Biochemist: The site on this DUF3168 domain-containing protein from Sphingomonadaceae is mostly helical, with greasy side chains set among charged ones. How does a binder cover the first kind without stranding the second?

The target is: MSGADVVTGSDIIGALLRGYEPLTRFVPSDRIKAGRLGTTPLPALVITMISSVDRQTLKRGRMVRRTDRISVTVRAESHRDRKFAIRLIRLACADRTGRIAGAERVSVLTAGKGPEVDGPADSFEQAQDFKVSFDEPAF

The starting minibinder, of 81 residues, is: QEEEEEEEEEEEFEEFASRAFHLLASAYFRVRNGGNVSPERIALYAAFARRLSRLLRENDFDPDLIDVVEAMHDFFMEELQ

Computed backbone of the complex, before any changes:
């Protein structure tokens, strides 16, 4: 099948989040969205790609090193739920390495947290960012 | 003593801590979601959470894990009051 989509940092983060049972008991997998939350029941998460860069290594190869900056935004009904979710997101994703979501040599590092902000209908929001590095096949 | 023996002991302890955390998390969400859990059992979970928190702190585990366990402990205590 030619034209199959390549794995992205969002796919890697999504797999880690959905594969971490303590998190999915709190935020069911159908409330972990890519792009937009809309009117998703709370608590919910949205995964957003902020940027992506490729870096050719000094050693010649058929792989390029890709780093995606991924933001995971919590929307919750309370300050307590927001904090609890952020911690679970970090436990699910931070410092993960290996083969994840079909991508090779994955490395996930935290890349800062956004401010605690008010969301729609008096909800509580905050983002946790990650830098997701992995090997991507070059053509 | 050999470095390999220390690594095996640390791995066994980490596996124990992980299993303990997952069991505690299961109990937490059952109680939180309105499951039928007796006050006596909730008190047991609170005591377990407190002990796990101390053990994790004594062994320099990830602060995020410790914070989650302590949040669960506080929740169980609130449910008893």
């Amino acid at each position: 099948m030619s034209g199959a989509d390549v794995v992205t940092g969002s796919d890697i983060i999504g797999a880690l989040l959905r594969g971490y049972e303590p998190l999915t008991r709190f935020v069911p997998s159908d409330r972990i969205k890519a792009g937009r939350l809309g009117t998703t029941p709370l608590p919910a998460l949205v995964i957003t790609m902020i940027s992506s860069v490729d870096r050719q290594t000094l050693k010649r190869g058929r792989m390029v090193r890709r780093t995606d900056r991924i933001s995971v935004t919590v929307r919750a009904e309370s300050h307590r739920d927001r904090k609890f979710a952020i911690r679970l997101i970090r436990l699910a994703c931070a410092d993960r390495t290996g083969r994840i979501a079909g991508a090779e040599r994955v490395s996930v590092l935290t890349a800062g947290k956004g401010p605690e902000v008010d969301g729609p209908a008096d909800s509580f929001e905050q983002a946790q960012d990650f830098k997701v590095s992995f090997d991507e096949p070059a053509f | 003593q050999e470095e390999e023996e220390e690594e095996e002991e640390e791995e066994e302890f980490e596996e124990f801590a992980s299993r303990a955390f997952h069991l505690l998390a299961s109990a937490y969400f059952r109680v939180r979601n309105g499951g039928n859990v007796s006050p006596e059992r909730i008190a047991l979970y609170a005591a377990f959470a407190r002990r796990l928190s101390r053990l994790l702190r004594e062994n320099d585990f990830d602060p995020d894990l410790i914070d989650v366990v302590e949040a669960m402990h506080d929740f169980f205590m609130e449910e008893l009051q």

Structural biologist: It approaches with helices 1 and 3. Every structure and binding change here is a computed prediction, not an observation. Each candidate is compared with the baseline, the best design so far.

Biochemist: I need something at least as good as the start. Does phenylalanine 21 to histidine clear that bar?

Structural biologist: No, it is predicted to fall short. Phe21, in binder helix 1, rests against the target's Pro22. Histidine gives no reliable pose, so I can only infer that a more polar ring suits this nonpolar spot less well.

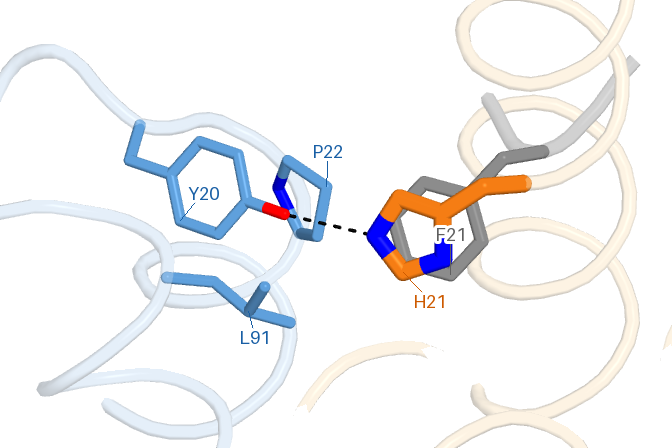
Phenylalanine 21 to histidine beside target Tyr20, Pro22 and Leu91, with the old side chain gray, the new one orange and target residues blue. Each close-up shows one of several predicted models, with close polar atoms joined by dashes; only those that persist from model to model count as bonds in the text.

Biochemist: Is alanine 71 to phenylalanine expected to keep, gain or lose binding?

Structural biologist: Likely to lose it. Ala71, in helix 3, lies against the target's Phe84. The ring may be hard to accommodate in this design, but the variant's placement is uncertain.

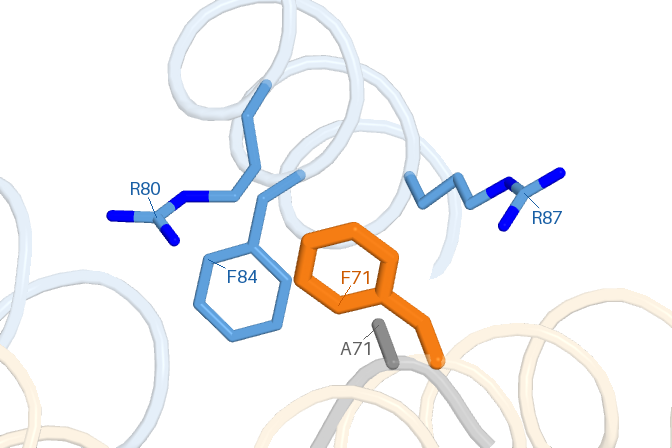
Alanine 71 to phenylalanine, with target Arg80, Phe84 and Arg87.

Biochemist: Would ordering alanine 25 to valine give me a better binder?

Structural biologist: Yes, a far better one by prediction. Ala25, in helix 1, only grazes the target's Pro22, whereas valine packs against it. The extra methyl groups probably fill a gap beside the proline ring. Val25 enters the baseline.

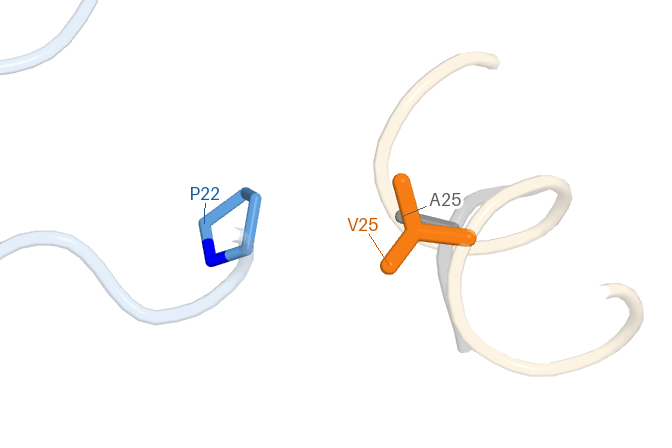
Alanine 25 to valine, with target Pro22.

Biochemist: Do phenylalanine 21 to valine, alanine 71 to phenylalanine and phenylalanine 75 to methionine together tighten or loosen the modelled complex?

Structural biologist: They loosen it greatly. The original residues meet the target's Pro22, Phe84 and, faintly, Arg80, respectively. No dependable pose emerges, and I cannot divide the blame.

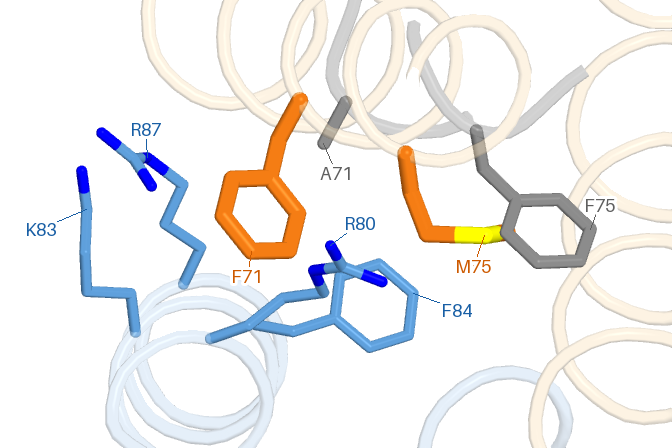
Alanine 71 to phenylalanine and phenylalanine 75 to methionine, with target Arg80, Lys83, Phe84 and Arg87.

Biochemist: Are phenylalanine 21 to asparagine, tyrosine 28 to glutamine and leucine 65 to valine, combined, predicted to strengthen or weaken binding?

Structural biologist: Predicted to weaken it sharply. In the baseline these positions cover the target's Pro22, Phe84 and Leu91. Trading two rings for amides and shortening the leucine plausibly strips away hydrophobic contact, though the new pose is unresolved.

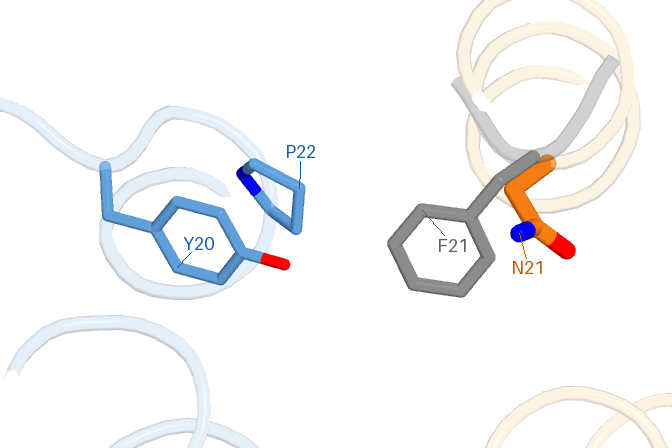
Phenylalanine 21 to asparagine, laid onto the baseline's pose, with target Tyr20 and Pro22.

Biochemist: Is a candidate with phenylalanine 29 to serine, aspartate 62 to glycine and glutamate 78 to leucine worse than the baseline?

Structural biologist: Yes, it is predicted to be worse. Phe29 packs against the target's Arg25 and Phe26, which serine hardly reaches. Glycine, in a loop, gives up a faint touch on target Leu91, and leucine cannot keep Glu78's salt bridge to target Arg80. The binder's Ser26 also loses its hydrogen bond to Arg25. Any of these could contribute.

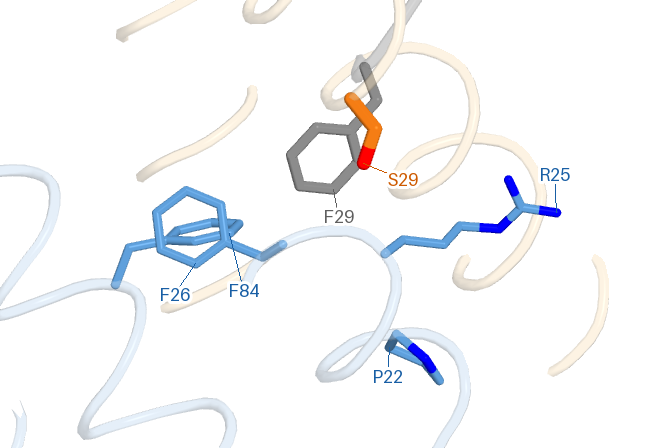
Phenylalanine 29 to serine, with target Pro22, Arg25, Phe26 and Phe84.

Biochemist: Does phenylalanine 75 to methionine alone at least match the baseline?

Structural biologist: No, the prediction puts it below. Either side chain, in helix 3, just brushes the target's Arg80, so the contacts don't explain the loss.

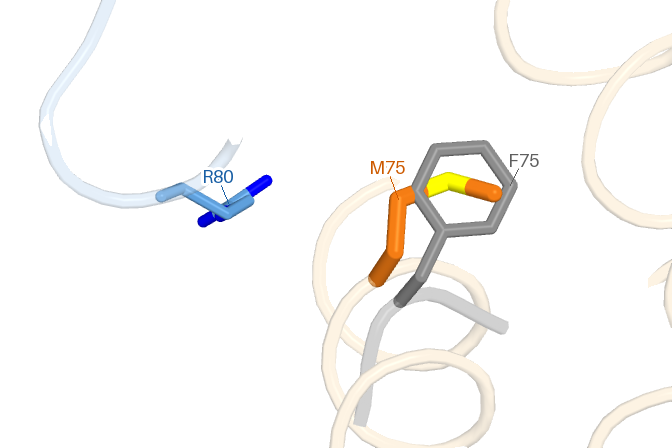
Phenylalanine 75 to methionine, with target Arg80.

Biochemist: What is expected of aspartate 62 to isoleucine, aspartate 64 to tryptophan and phenylalanine 75 to aspartate together?

Structural biologist: A large loss of binding, with no trustworthy pose. Asp62 and Phe75 make only glancing contacts, but Asp64, in helix 3, lies against the target's Leu91 and forms a salt bridge with its Arg90. Tryptophan cannot supply that charge, which may be part of the cost.

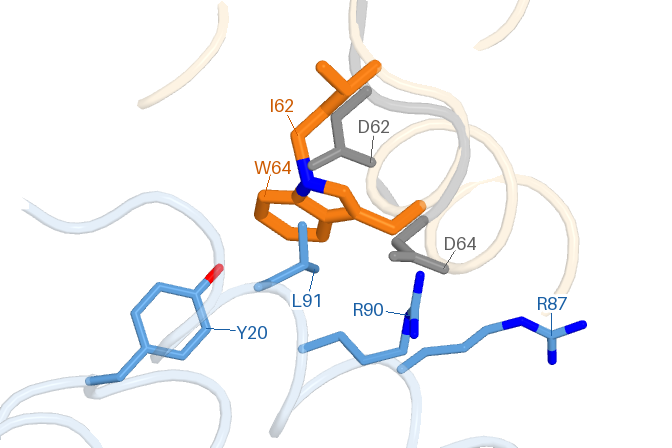
Aspartate 64 to tryptophan and aspartate 62 to isoleucine, laid onto the baseline's pose, with target Tyr20, Arg87, Arg90 and Leu91.

Biochemist: With Val25 in place, would alanine 71 to phenylalanine give me a better binder?

Structural biologist: No, a far worse one in the prediction. The ring keeps alanine's contact with target Phe84 and adds Arg80, so the contacts alone don't account for it. Touching more of the target is no guarantee of a better fit.

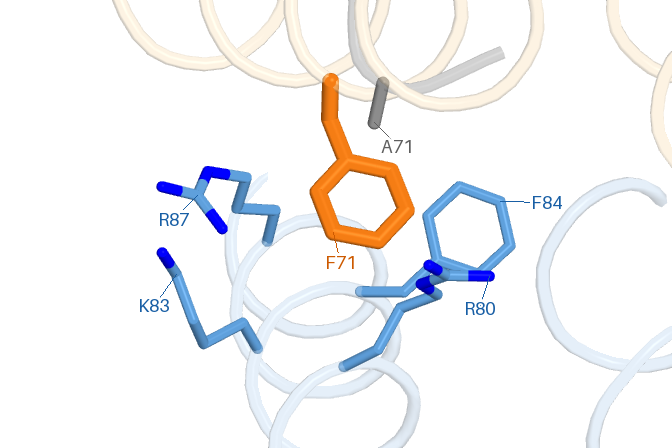
Alanine 71 to phenylalanine, with target Arg80, Lys83, Phe84 and Arg87.

Biochemist: Does serine 26 to leucine tighten or loosen the modelled complex?

Structural biologist: It loosens it. Ser26, in helix 1, hydrogen bonds to the target's Arg25, while leucine can only lean on it. A small polar group seems to suit this charged neighbour better.

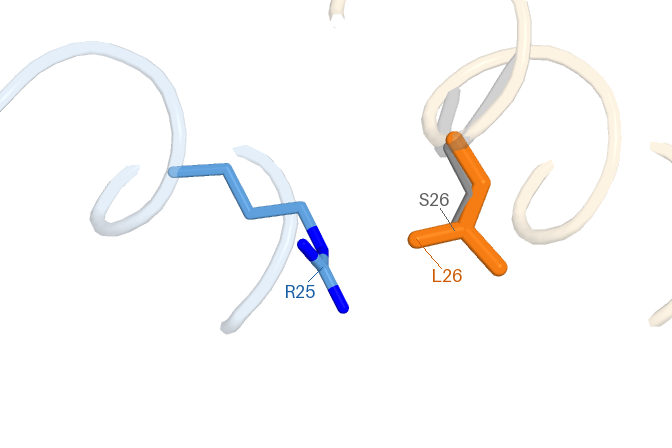
Serine 26 to leucine, with target Arg25.

Biochemist: Do histidine 22 to alanine, serine 26 to leucine and arginine 57 to lysine together strengthen or weaken predicted binding?

Structural biologist: They weaken it greatly, and the pose becomes uncertain. Leucine is already unfavorable alone, and alanine removes the ring that His22 lays against the target's Pro22. Arg57, in helix 2, has no consistent target contact to lose. Their shares can't be separated.

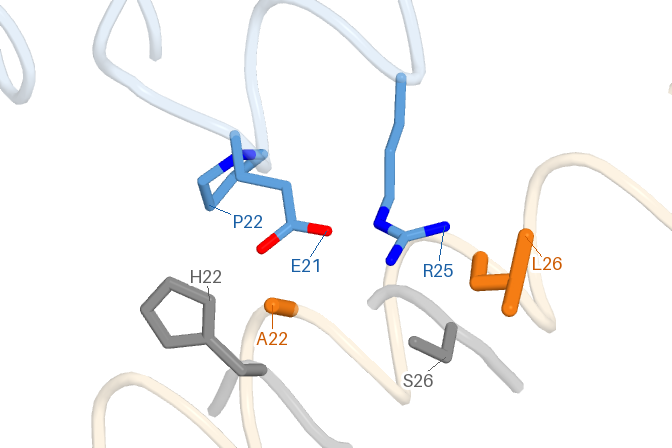
Histidine 22 to alanine and serine 26 to leucine, with target Glu21, Pro22 and Arg25.

Biochemist: Is aspartate 64 to methionine worse than the baseline?

Structural biologist: Yes, worse as modelled. Methionine touches the target's Arg90 and Ala94 but gives up the salt bridge and the Leu91 contact. The binder's Val68 shifts from target Leu88 to Leu91, and its Ala71 leaves Phe84. Nonpolar packing apparently does not repay the lost charge pair.

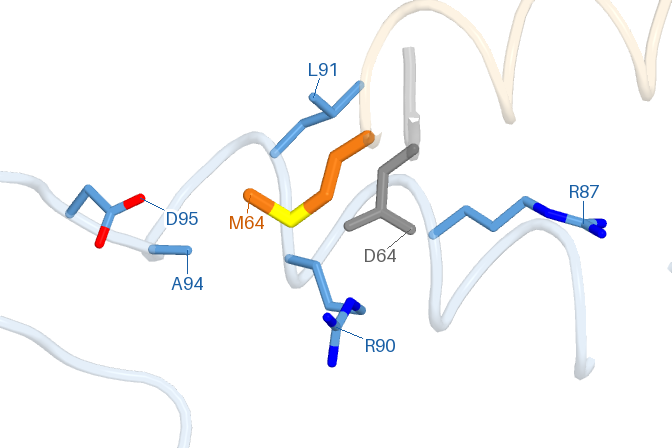
Aspartate 64 to methionine, with target Arg87, Arg90, Leu91, Ala94 and Asp95.

Biochemist: Do glutamate 4 to threonine, phenylalanine 29 to valine and phenylalanine 75 to methionine together reach the baseline's level?

Structural biologist: Yes, and they are predicted to surpass it. Position 4 makes no steady target contact either way. Val29 still covers the target's Arg25 and Phe26, and Met75 now settles against its Arg80. The binder's Arg32 gains a salt bridge to target Glu77, and its His22 reaches Glu21. Meanwhile, binder Ser26 trades its hydrogen bond for packing on Arg25, and Ala71 eases off Phe84.

Met75 alone was unfavorable, so the combination may let the helices seat differently, but no single replacement earns the credit. All three join the baseline.

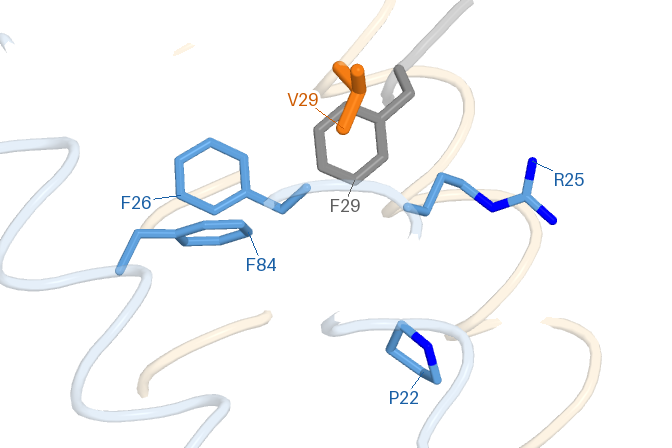
Phenylalanine 29 to valine, with target Pro22, Arg25, Phe26 and Phe84.

Biochemist: Is aspartate 64 to glutamate expected to keep, gain or lose binding?

Structural biologist: Likely to keep it. The longer acid leaves the target's Leu91 but preserves the salt bridge to Arg90, amid small shifts elsewhere. Set beside methionine, this suggests that charge matters more than length here. Without a gain, Asp64 stays.

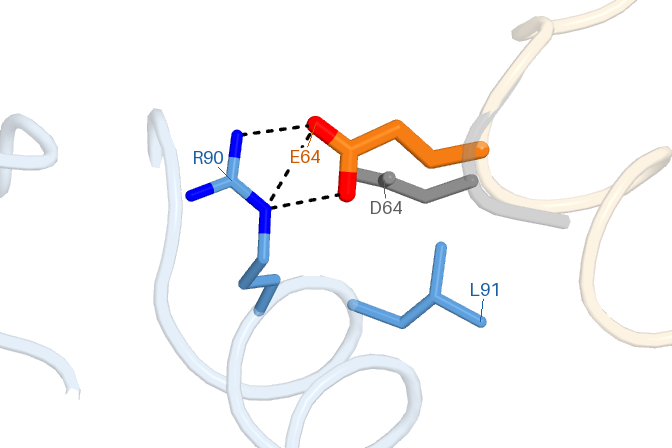
Aspartate 64 to glutamate, with target Arg90 and Leu91.

Biochemist: Would ordering phenylalanine 21 to methionine get me a better binder?

Structural biologist: No, a worse one is predicted. In this baseline Phe21 spans the target's Pro22 and Leu88. Methionine keeps only Pro22, and the binder's His22 slips off that proline. Although binder Ser26 regains its hydrogen bond and Val68 reaches target Leu91, a flexible chain seems a poor substitute for the broad nonpolar ring.

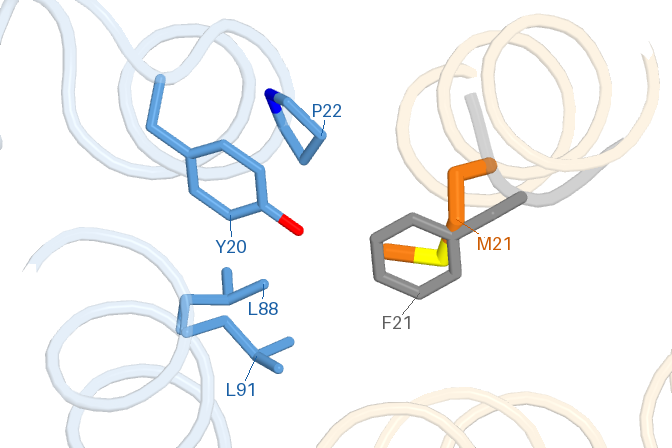
Phenylalanine 21 to methionine, with target Tyr20, Pro22, Leu88 and Leu91.

Biochemist: Does glutamate 78 to glutamine tighten or loosen the complex?

Structural biologist: Neither; modelled binding is about the same. The salt bridge from helix 3 to the target's Arg80 becomes a hydrogen bond, so a neutral polar partner appears sufficient. The baseline keeps Glu78.

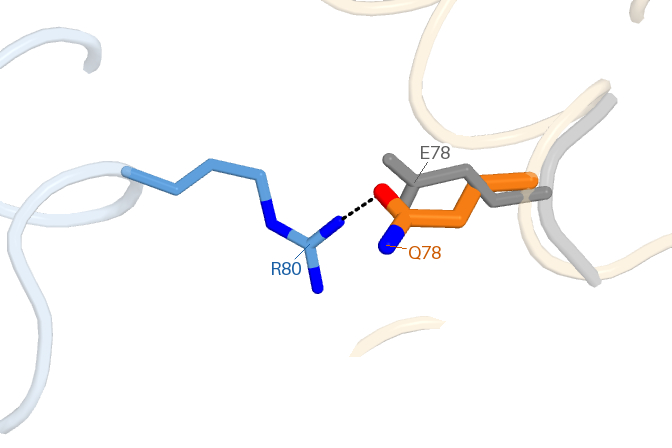
Glutamate 78 to glutamine, with target Arg80.

Biochemist: On the present baseline, is alanine 71 to phenylalanine predicted to strengthen or weaken binding?

Structural biologist: Predicted to strengthen it. Here alanine scarcely reaches the target's Phe84 and Arg87, while the ring packs against both, plus Arg80 and Lys83. The binder's Phe21 and Val68 gain target Leu91, and its Glu79 pairs with Arg80. Binder Arg32 and Asp64 lose some packing but hold their salt bridges.

This replacement was unfavorable while positions 29 and 75 were phenylalanines. My inference is that their smaller successors allow room for the ring to lie along the arginine and lysine stems. Phe71 is carried forward.

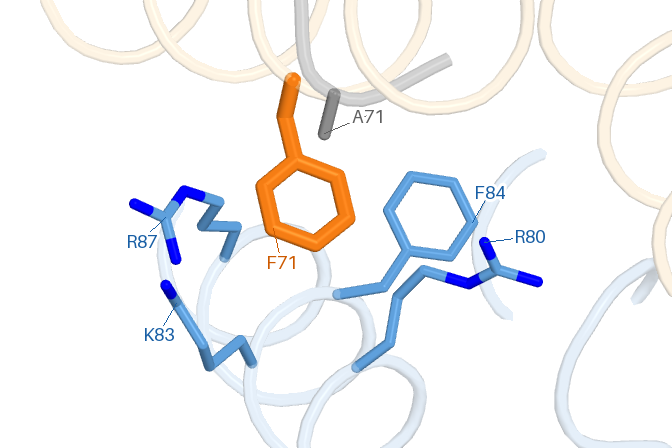
Alanine 71 to phenylalanine, with target Arg80, Lys83, Phe84 and Arg87.

Biochemist: Is a candidate with phenylalanine 21 to valine, serine 26 to leucine and aspartate 64 to valine worse than that?

Structural biologist: Yes, far worse by prediction. Val21 loses the target's Pro22 and merely skims Tyr20 and Leu91. Leu26 contacts target Arg25, as serine does. Val64 packs against Arg90 and Leu91 without the salt bridge, and the binder's Asp62 comes near the like-charged target Asp95. Binder Met75 gains Phe84, but lost ring packing and poorer electrostatics probably outweigh that.

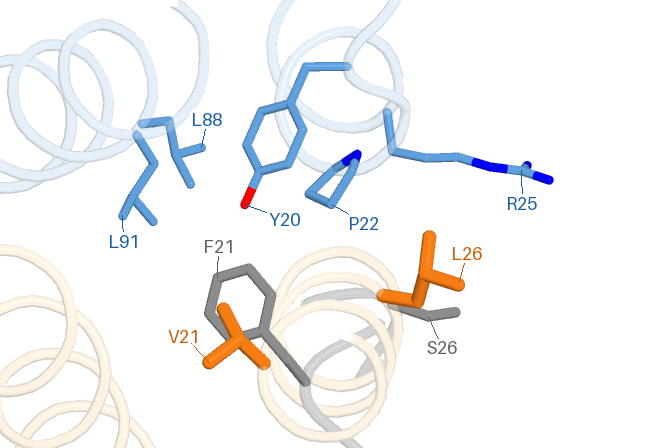
Phenylalanine 21 to valine and serine 26 to leucine, with target Tyr20, Pro22, Arg25, Leu88 and Leu91.

Biochemist: Which design comes out best overall?

Structural biologist: The one carrying Thr4, Val25, Val29, Phe71 and Met75. It is predicted to bind far better than the start, with a confidently modelled interface.

Its sequence is: QEETEEEEEEEEFEEFASRAFHLLVSAYVRVRNGGNVSPERIALYAAFARRLSRLLRENDFDPDLIDVVEFMHDMFMEELQ

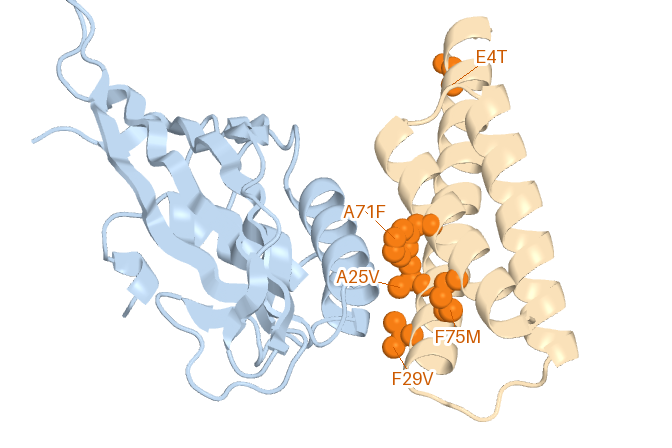
The whole final complex, with the target pale blue, the binder pale orange and side chains that differ from the start as orange spheres.

Biochemist: So what does this target want from a binder?

Structural biologist: The predictions favor close nonpolar packing bordered by polar partners. On helix 1, that means phenylalanine at 21 and valine at 25 against the target's Pro22, with His22 alongside. Small, polar Ser26 suits target Arg25, and Val29 suffices to cover Arg25 and Phe26.

The binder's Tyr28, Phe71 and Met72 surround target Phe84, while its Leu65 and Val68 cover Leu91. Phenylalanine at 71 is favored only in the design that already has Thr4, Val29 and Met75.

Around the edge, the predictions favor an acid at 64 for target Arg90 and either glutamate or glutamine at 78 for Arg80. Binder Asp67 pairs with target Arg87, Glu79 with Arg80, and Arg32 with Glu77 and Asp81, though no replacement tests those three.

They disfavor shrinking Phe21 or making it polar, putting leucine at 26, exchanging the acid at 64 for a hydrophobic side chain, and adding bulk at 71 without regard to the surrounding residues.